Fitting a minibinder to a bacterial sugar phosphatase

This site on bacterial D,D-heptose 1,7-bisphosphate phosphatase mixes oily side chains with charged ones and exposed loop backbone. A binder must cover the nonpolar surface while compensating the polar groups it takes away from water. All structures and outcomes here are computed, not measured.

The target sequence: MKKRYKTIFLDRDGTLNFDPGYISNVKNFKFYNFTFDALKLFNSAGSNFCIITNQSGIARGIIKPNELDQINDFIKNSFKKNKLNLLDIYYCPDHPDNPSKFRKPNTGMFEMAIKDHGFEIKSSLMIGDNFCDIIAGNRLGIDTMLVLTGKGKEVNNSKKIKPTFVAKNILVGAKSVLGIK

The starting binder, 65 residues in three helices: GLSPDQEVNEKYAGPIADLLEKMYKVPEKLTDKELVAFMELLDADSEEDFEKQKKKAEKILKDVN

Co-folded model of the target and the binder:
């Protein structure tokens, strides 16, 4: 069955890019080879994109804020080069032991994105690889996709989470959502 | 090379796998907060942090049994 979303909320690590843990140097940031093929399929179906990412490396002192800025600039330029509309990147620097309303599975970053860009929540999809992504999407009442890259196999094995879609990776997921063989 | 959390994960891979396997058997008894807390084992940034996260995970498992 074919479905269209106006806004795709995207986790970063383990969804768009390899997750080696705490990426500080932009040279270690590596998109999956299928990432932009997937995003282009969604874009062709009318979707815009918003990245929502927990980045505890900041509070842990592993990642400097300017290092994250360089990674975010690289991501923005990569979307621009591929003619994809990335509305914004939202990140939460919190340590998991002291989470604010912005740290997933709390919905604060999504709410801020909706306020800033004025898009309709019920036409949205959250794609991620972790419990926090799927729980946040469920709390917002939007469709969710669990990808089996990153931490996704561990999350899926739990059987606790009820994502709308489960897919081997974001490209397989995009094809499934859009009814493409 | 490896990042600090990759080195911790490799050293403690067995204990991490054991705790996650136990969590998989009872996830319906866990709150959203507890499920998220188990995944922090994979992101431990030091031996001290790993032991902290391990104790939290063990307490969660004890409390649901």
């Amino acid at each position: 069955m074919k479905k269209r979303y106006k806004t795709i909320f995207l986790d970063r690590d383990g969804t768009l890019n390899f997750d080696p843990g705490y990426i500080s140097n932009v040279k270690n940031f590596k998109f999956y080879n299928f990432t932009f093929d997937a995003l282009k399929l969604f874009n062709s179906a009318g979707s815009n994109f918003c990245i929502i990412t927990n980045q505890s490396g900041i509070a842990r002192g592993i990642i400097k804020p300017n290092e994250l800025d360089q990674i975010n600039d690289f991501i923005k330029n990569s979307f621009k080069k591929n003619k994809l509309n990335l509305l914004d990147i939202y990140y939460c620097p919190d340590h998991p032991d002291n989470p604010s309303k912005f740290r997933k599975p709390n919905t604060g970053m999504f709410e801020m994105a909706i306020k800033d860009h004025g898009f309709e929540i019920k036409s949205s999809l959250m794609i991620g690889d972790n419990f926090c992504d799927i729980i946040a999407g469920n709390r917002l009442g939007i469709d969710t996709m669990l990808v089996l890259t990153g931490k996704g196999k561990e999350v899926n094995n739990s059987k606790k989470i009820k994502p709308t879609f489960v897919a081997k990776n974001i490209l397989v997921g995009a094809k499934s959502v859009l009814g493409i063989k | 090379g490896l990042s600090p959390d990759q080195e911790v994960n490799e050293k403690y891979a067995g204990p991490i796998a054991d705790l996650l396997e136990k969590m998989y058997k009872v996830p319906e008894k866990l709150t959203d907060k507890e499920l998220v807390a188990f995944m922090e084992l994979l992101d431990a940034d030091s031996e001290e942090d790993f032991e902290k996260q391990k104790k939290k995970a063990e307490k969660i498992l004890k409390d649901v049994n």

Each design makes replacements in the incumbent, the best binder so far. Residues belong to the binder unless assigned to the target.

Would methionine 23 to asparagine tighten or loosen the grip on the target?

Result: Loosen it sharply, the prediction says. Met23, in the first helix, rests against target Phe131, and with asparagine no reliable binding arrangement emerges. A short polar amide is probably a poor partner for that ring.

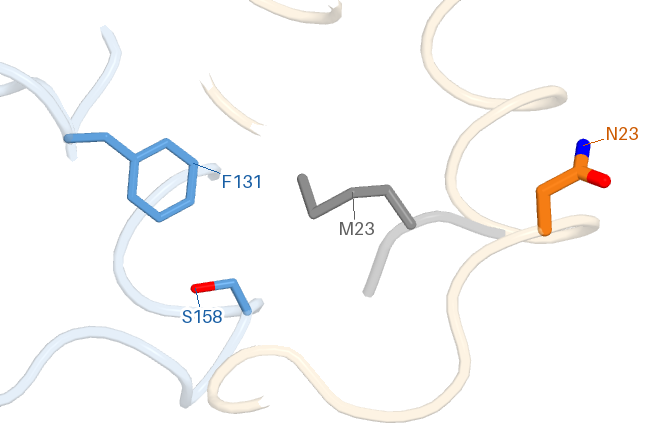
Methionine 23 (gray) to asparagine (orange), overlaid on the incumbent's pose, with target Phe131 and Ser158 (blue). Dashes in these pictures mark polar contacts in a single prediction; only those that persist from model to model count as bonds in the text.

Does binding go up, down or stay flat with aspartate 32 to alanine and valine 36 to leucine?

Result: Far down, as modelled, with no dependable complex. In the incumbent's second helix, Asp32 touches target Ile135 and forms a salt bridge with target Arg139, while Val36 meets target Pro105 and Cys132. Lost charge, added bulk or both could be responsible.

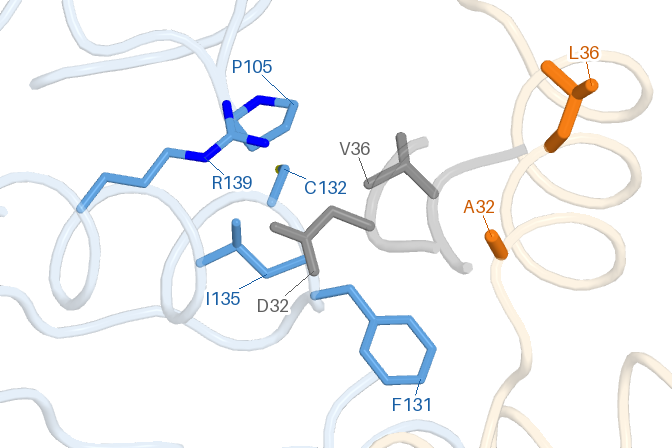
Aspartate 32 to alanine and valine 36 to leucine, overlaid near target Pro105, Cys132, Ile135 and Arg139.

Is lysine 52 to arginine better, worse or a tie?

Result: Far worse in prediction. Lys52, in the third helix, pairs with target Asp97. Arginine keeps the positive charge, yet the binder can no longer be placed with confidence. The contacts do not explain why.

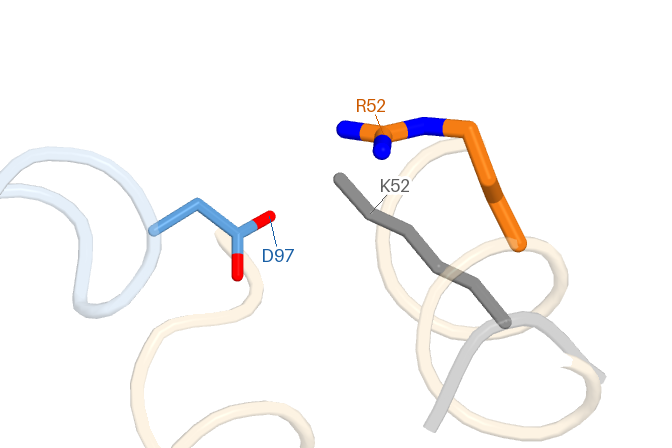
Lysine 52 to arginine, overlaid near target Asp97.

Does lysine 33 to glutamate gain or lose affinity?

Result: It gains predicted affinity and becomes the incumbent. Lys33, in the second helix, has no lasting partner, whereas Glu33 forms a salt bridge with target Arg139. The charge reversal plausibly helps by giving that arginine another acid beside Asp32.

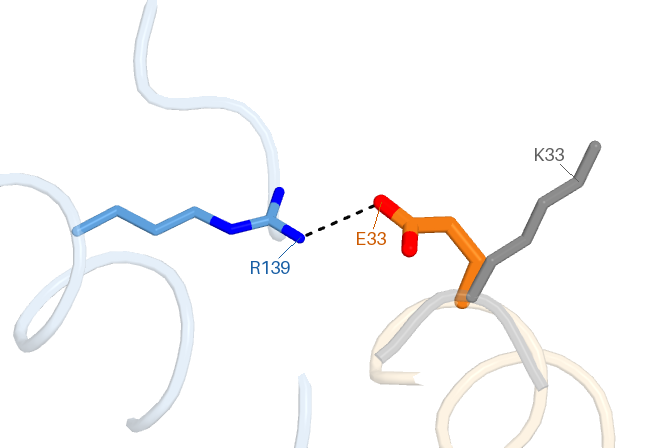
Lysine 33 to glutamate, with target Arg139.

Would aspartate 43 to tyrosine tighten or loosen the grip?

Result: Loosen it, as computed. This second-helix position keeps its backbone hydrogen bond to target Tyr22, but trades a salt bridge with target Lys151 for packing against it and a hydrogen bond to target Asn130. The large ring may fit awkwardly in this setting.

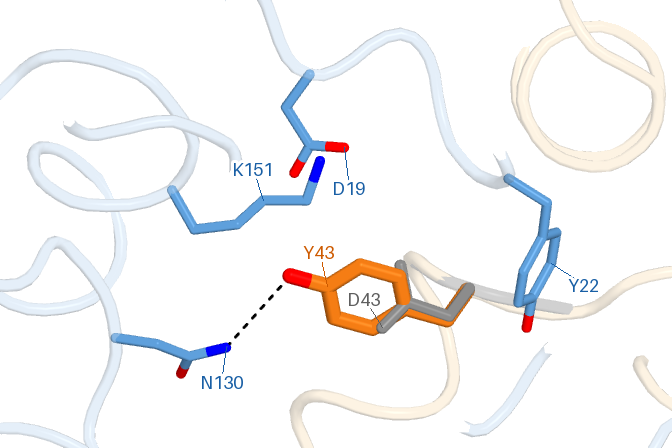
Aspartate 43 to tyrosine, with target Tyr22, Asn130 and Lys151.

Up, down or flat: where does valine 36 to leucine alone take binding?

Result: Down, by prediction. In the incumbent, Val36 nestles among target Pro105, Phe131 and Cys132, and leucine loses touch with the phenylalanine. Both side chains are oily, so shape probably makes the difference.

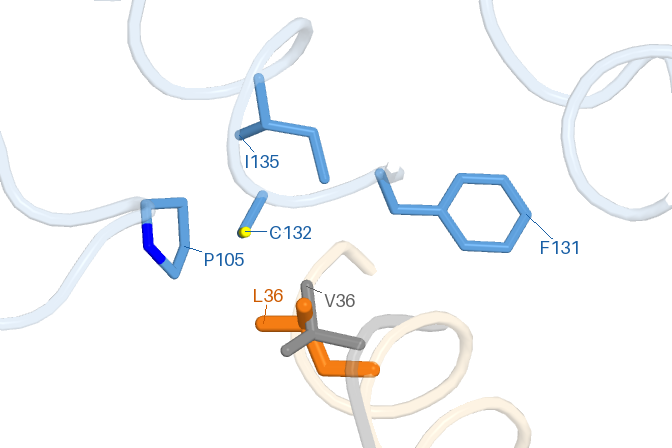
Valine 36 to leucine, with target Pro105, Phe131 and Cys132.

Is glutamate 40 to valine better, worse or a tie?

Result: Much worse, with no trustworthy predicted complex. Glu40, in the second helix, lies against target Pro96 and pairs with target Arg103. Valine likely fails because it offers the arginine no polar partner.

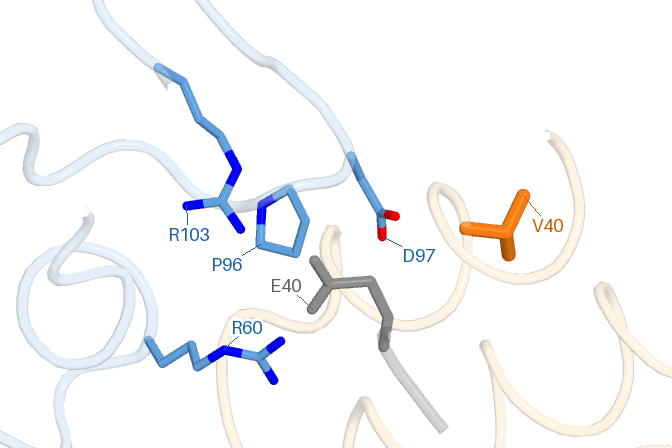
Glutamate 40 to valine, overlaid near target Arg60, Pro96, Asp97 and Arg103.

Does glutamate 40 to phenylalanine gain or lose affinity?

Result: It loses a great deal of predicted affinity, and its placement is again uncertain. A ring could in principle cover target Pro96, but this one has no oxygen to accept a hydrogen bond from target Arg103. Bulk alone seems insufficient.

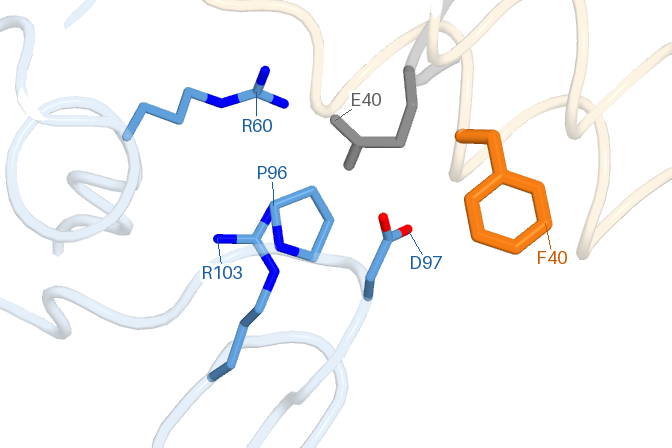
Glutamate 40 to phenylalanine, overlaid near target Arg60, Pro96, Asp97 and Arg103.

Would proline 27 to glutamate tighten or loosen the grip?

Result: Tighten it greatly, as modelled, and Glu27 is carried forward. Pro27, late in the first helix, only grazes target Ser158 and Lys160. Glutamate lies along that loop, hydrogen bonding to target Ser158 and the backbone of target Lys159 and Lys160. These bonds, impossible for proline's side chain, probably drive the gain. Nearby, Leu20 reaches target Glu154, Tyr24 meets target Phe131, and Leu35 shifts from that ring to target Ile161.

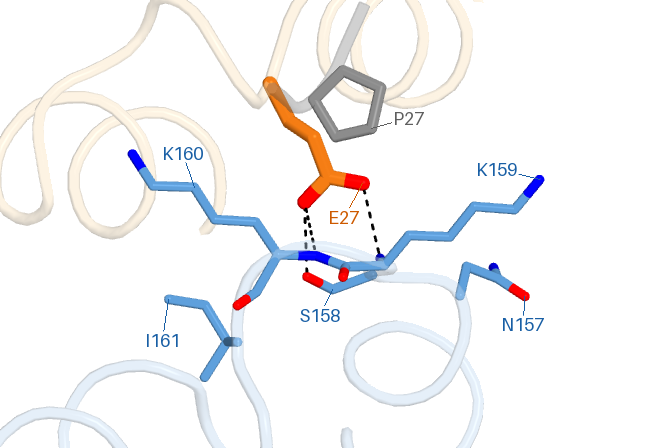
Proline 27 to glutamate, with target Ser158, Lys159 and Lys160.

Does glutamate 27 to valine send binding up, down or leave it flat?

Result: Down, in the prediction. Valine touches only target Lys160 and makes none of the loop hydrogen bonds, supporting the idea that they matter. Leu20 and Tyr24 also lose contacts.

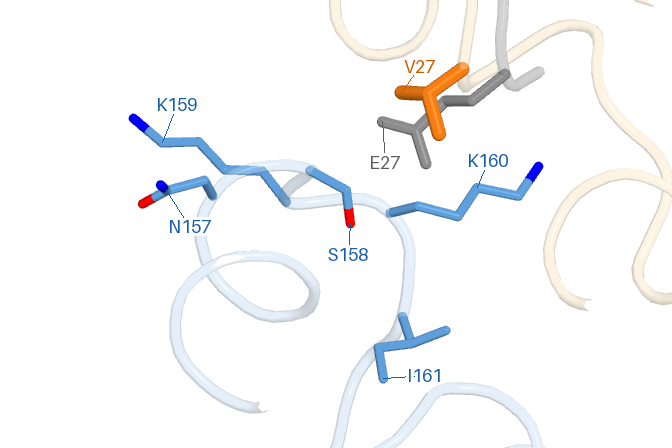
Glutamate 27 to valine, with target Ser158, Lys159 and Lys160.

Is tyrosine 24 to tryptophan with glutamate 27 to arginine better, worse or a tie?

Result: Far worse, as computed. Trp24 touches target Glu154 and Val155 but lacks tyrosine's hydrogen bonds to the former. Arg27 bonds to the backbone of target Asn157 in place of glutamate's loop network. Glu28 picks up some loop bonds, apparently without compensating. Neither replacement can be blamed alone.

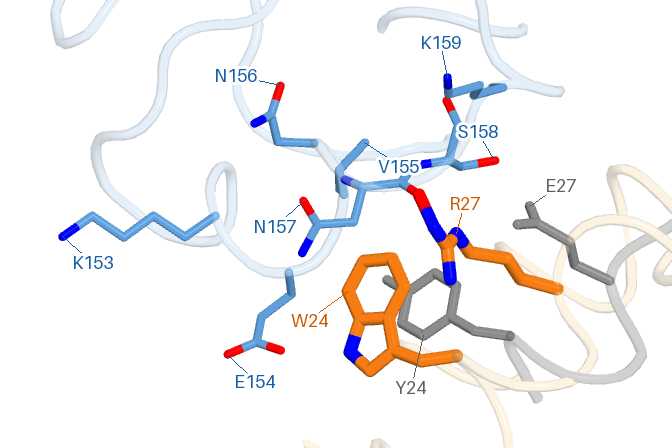
Tyrosine 24 to tryptophan and glutamate 27 to arginine, with target Glu154, Val155, Asn157 and Ser158.

Does glutamate 27 to tyrosine with valine 36 to phenylalanine gain or lose affinity?

Result: It loses predicted affinity heavily, leaving no convincing bound structure. Tyrosine may disrupt the bonds to the target loop, and phenylalanine may crowd target Pro105 and Cys132, but their effects cannot be separated.

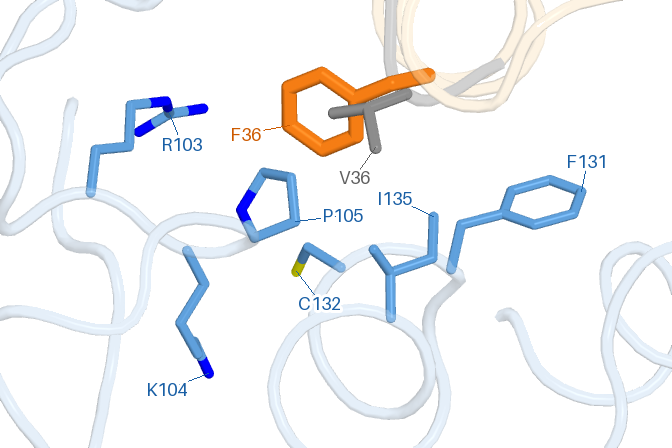
Valine 36 to phenylalanine, with target Pro105, Phe131 and Cys132.

Would aspartate 5 to valine and aspartate 49 to tryptophan tighten or loosen the grip?

Result: Tighten it, by prediction, and both join the incumbent. In the first helix, Val5 keeps aspartate's contact with target Tyr22 and adds target Gly21. In the third, Trp49 gives up a salt bridge with target Arg60 to lie against that arginine and target His95. Burying more surface may explain the gain, though the credit belongs to the pair.

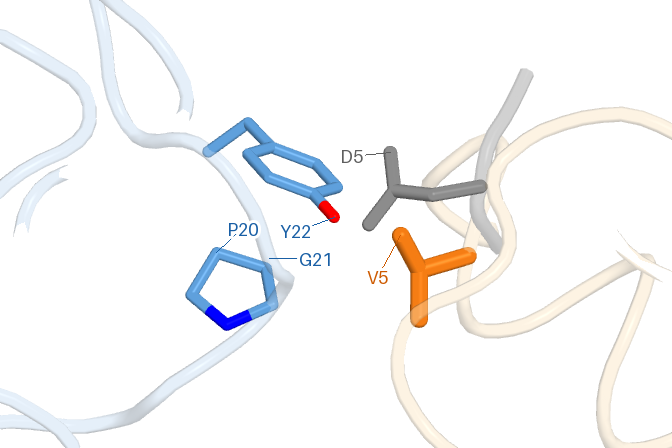
Aspartate 5 to valine, with target Pro20, Gly21 and Tyr22.

Up, down or flat: how does binding respond to leucine 35 to methionine with aspartate 43 to tyrosine?

Result: Roughly flat, as modelled, so the incumbent stays. Met35 keeps leucine's contacts with target Phe131 and Ile161 and adds target Lys160. Tyr43 again loses the salt bridge, this time hydrogen bonding to target Asp19. Methionine may offset tyrosine's earlier cost, but the incumbent has also changed since then.

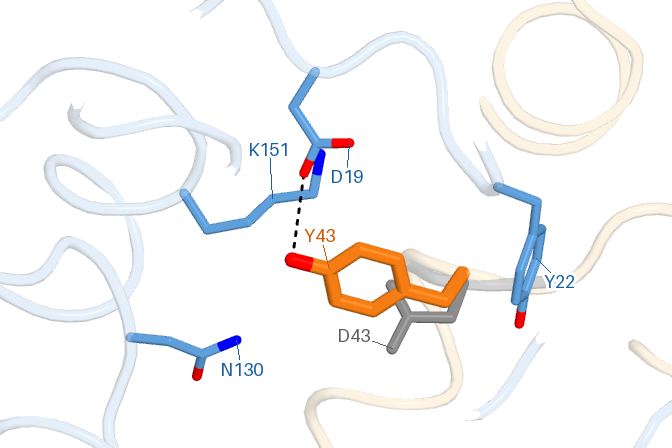
Aspartate 43 to tyrosine, with target Asp19, Tyr22 and Lys151.

Is aspartate 32 to proline better, worse or a tie?

Result: Far worse, with no reliable predicted placement. Proline removes the acid that pairs with target Arg139 beside target Ile135, and it may also distort the second helix.

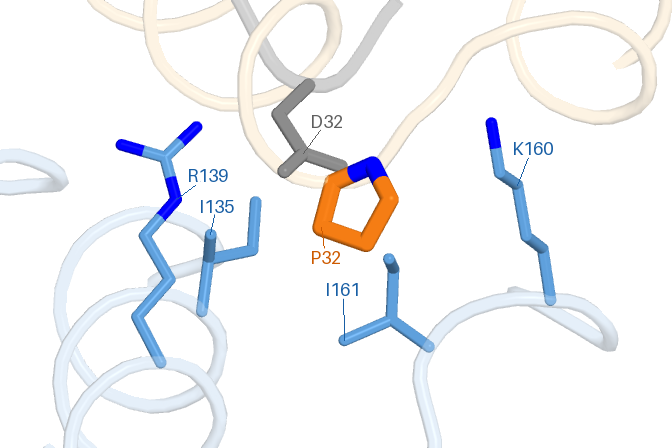
Aspartate 32 to proline, overlaid near target Ile135 and Arg139.

Does aspartate 43 to threonine gain or lose affinity?

Result: Neither; predicted affinity is about the same, and Asp43 stays. Threonine keeps the backbone hydrogen bond to target Tyr22 and drops the salt bridge with target Lys151. That bridge looks dispensable, so its loss alone is unlikely to explain tyrosine's earlier setback.

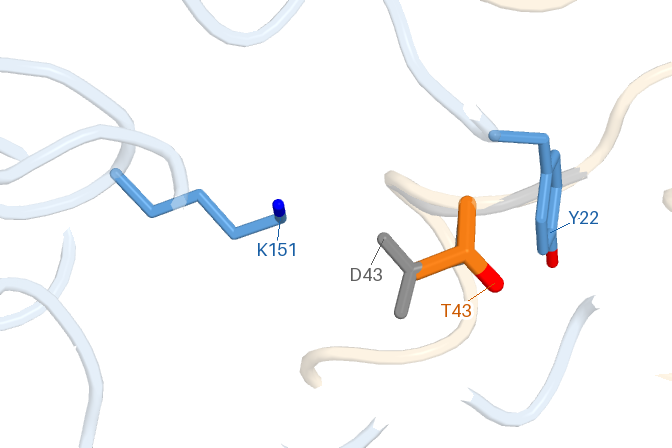
Aspartate 43 to threonine, with target Tyr22 and Lys151.

Would tyrosine 24 to lysine and glutamate 28 to glutamine tighten or loosen the grip?

Result: Likely neither, as computed, and the incumbent stands. Lys24 gives up the ring's packing but still bonds to the backbone of target Glu154, adding that of target Asn156. Position 28 shifts from target Lys160 to Lys159. Elsewhere, Asp32 gains a salt bridge with target Lys160 while Glu40 loses its own, so the changes may cancel.

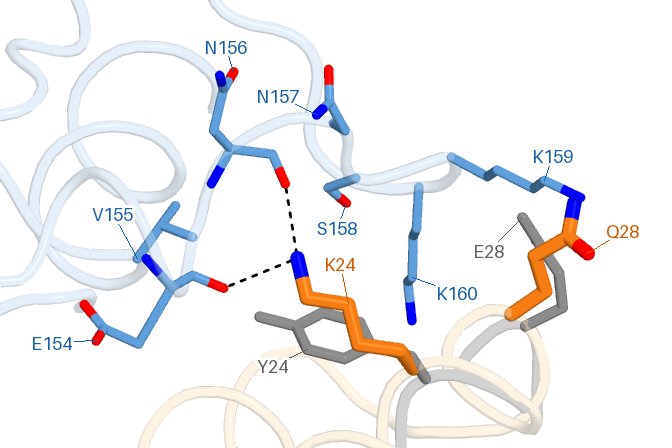
Tyrosine 24 to lysine and glutamate 28 to glutamine, with target Glu154, Asn156, Lys159 and Lys160.

Does binding go up, down or stay flat with glutamate 40 to tyrosine?

Result: About flat in prediction, so Glu40 remains. Tyrosine leans on target Pro96 and replaces the salt bridge to target Arg103 with a hydrogen bond. Its hydroxyl may supply what valine and phenylalanine lack, although those come from an earlier incumbent.

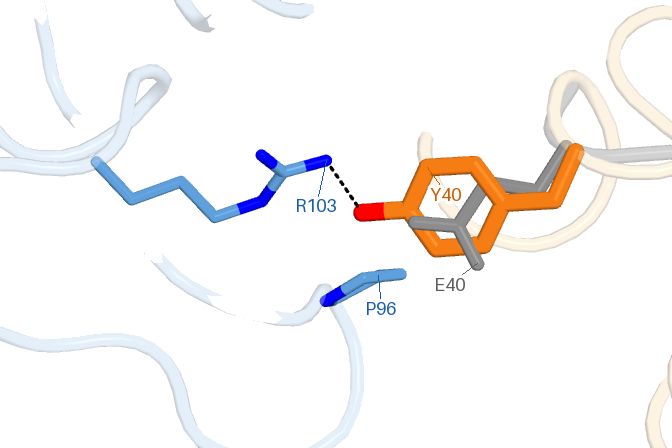
Glutamate 40 to tyrosine, with target Pro96 and Arg103.

The best design overall combines aspartate 5 to valine, proline 27 to glutamate, lysine 33 to glutamate and aspartate 49 to tryptophan. It is predicted to bind far better than the start, with a confidently modelled interface.

Its sequence: GLSPVQEVNEKYAGPIADLLEKMYKVEEKLTDEELVAFMELLDADSEEWFEKQKKKAEKILKDVN

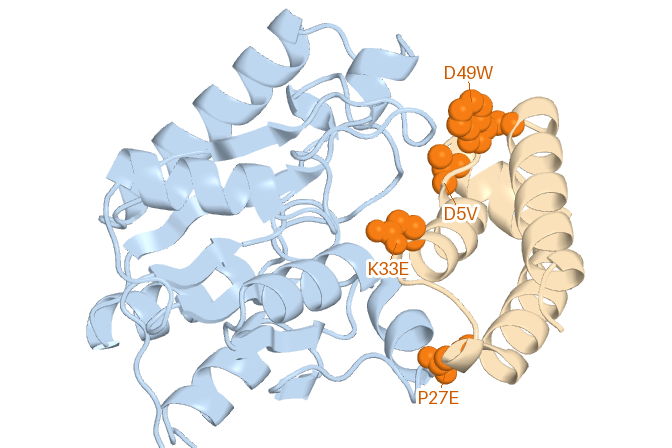
The final complex, with the target pale blue, the binder pale orange and side chains that differ from the start as orange spheres.

The predictions favor a nonpolar center with well-placed polar partners around it. Compact Val36 sits against target Pro105 and Cys132, while Leu35 and Met39 cover target Phe131, with Met23 nearby. Glu27 hydrogen bonds to the target loop from Ser158 to Lys160, and acids at 32 and 33 face target Arg139. Position 40 appears to need an oxygen that reaches target Arg103, from glutamate or tyrosine. Val5 and Trp49 together extend the packing, and position 43 accepts aspartate or threonine.

They disfavor asparagine at 23, proline or valine at 27, proline at 32, added bulk at 36, purely nonpolar side chains at 40 and tyrosine alone at 43. Even arginine for Lys52 is predicted to be costly, so matching the target's charge is no guarantee of a fit.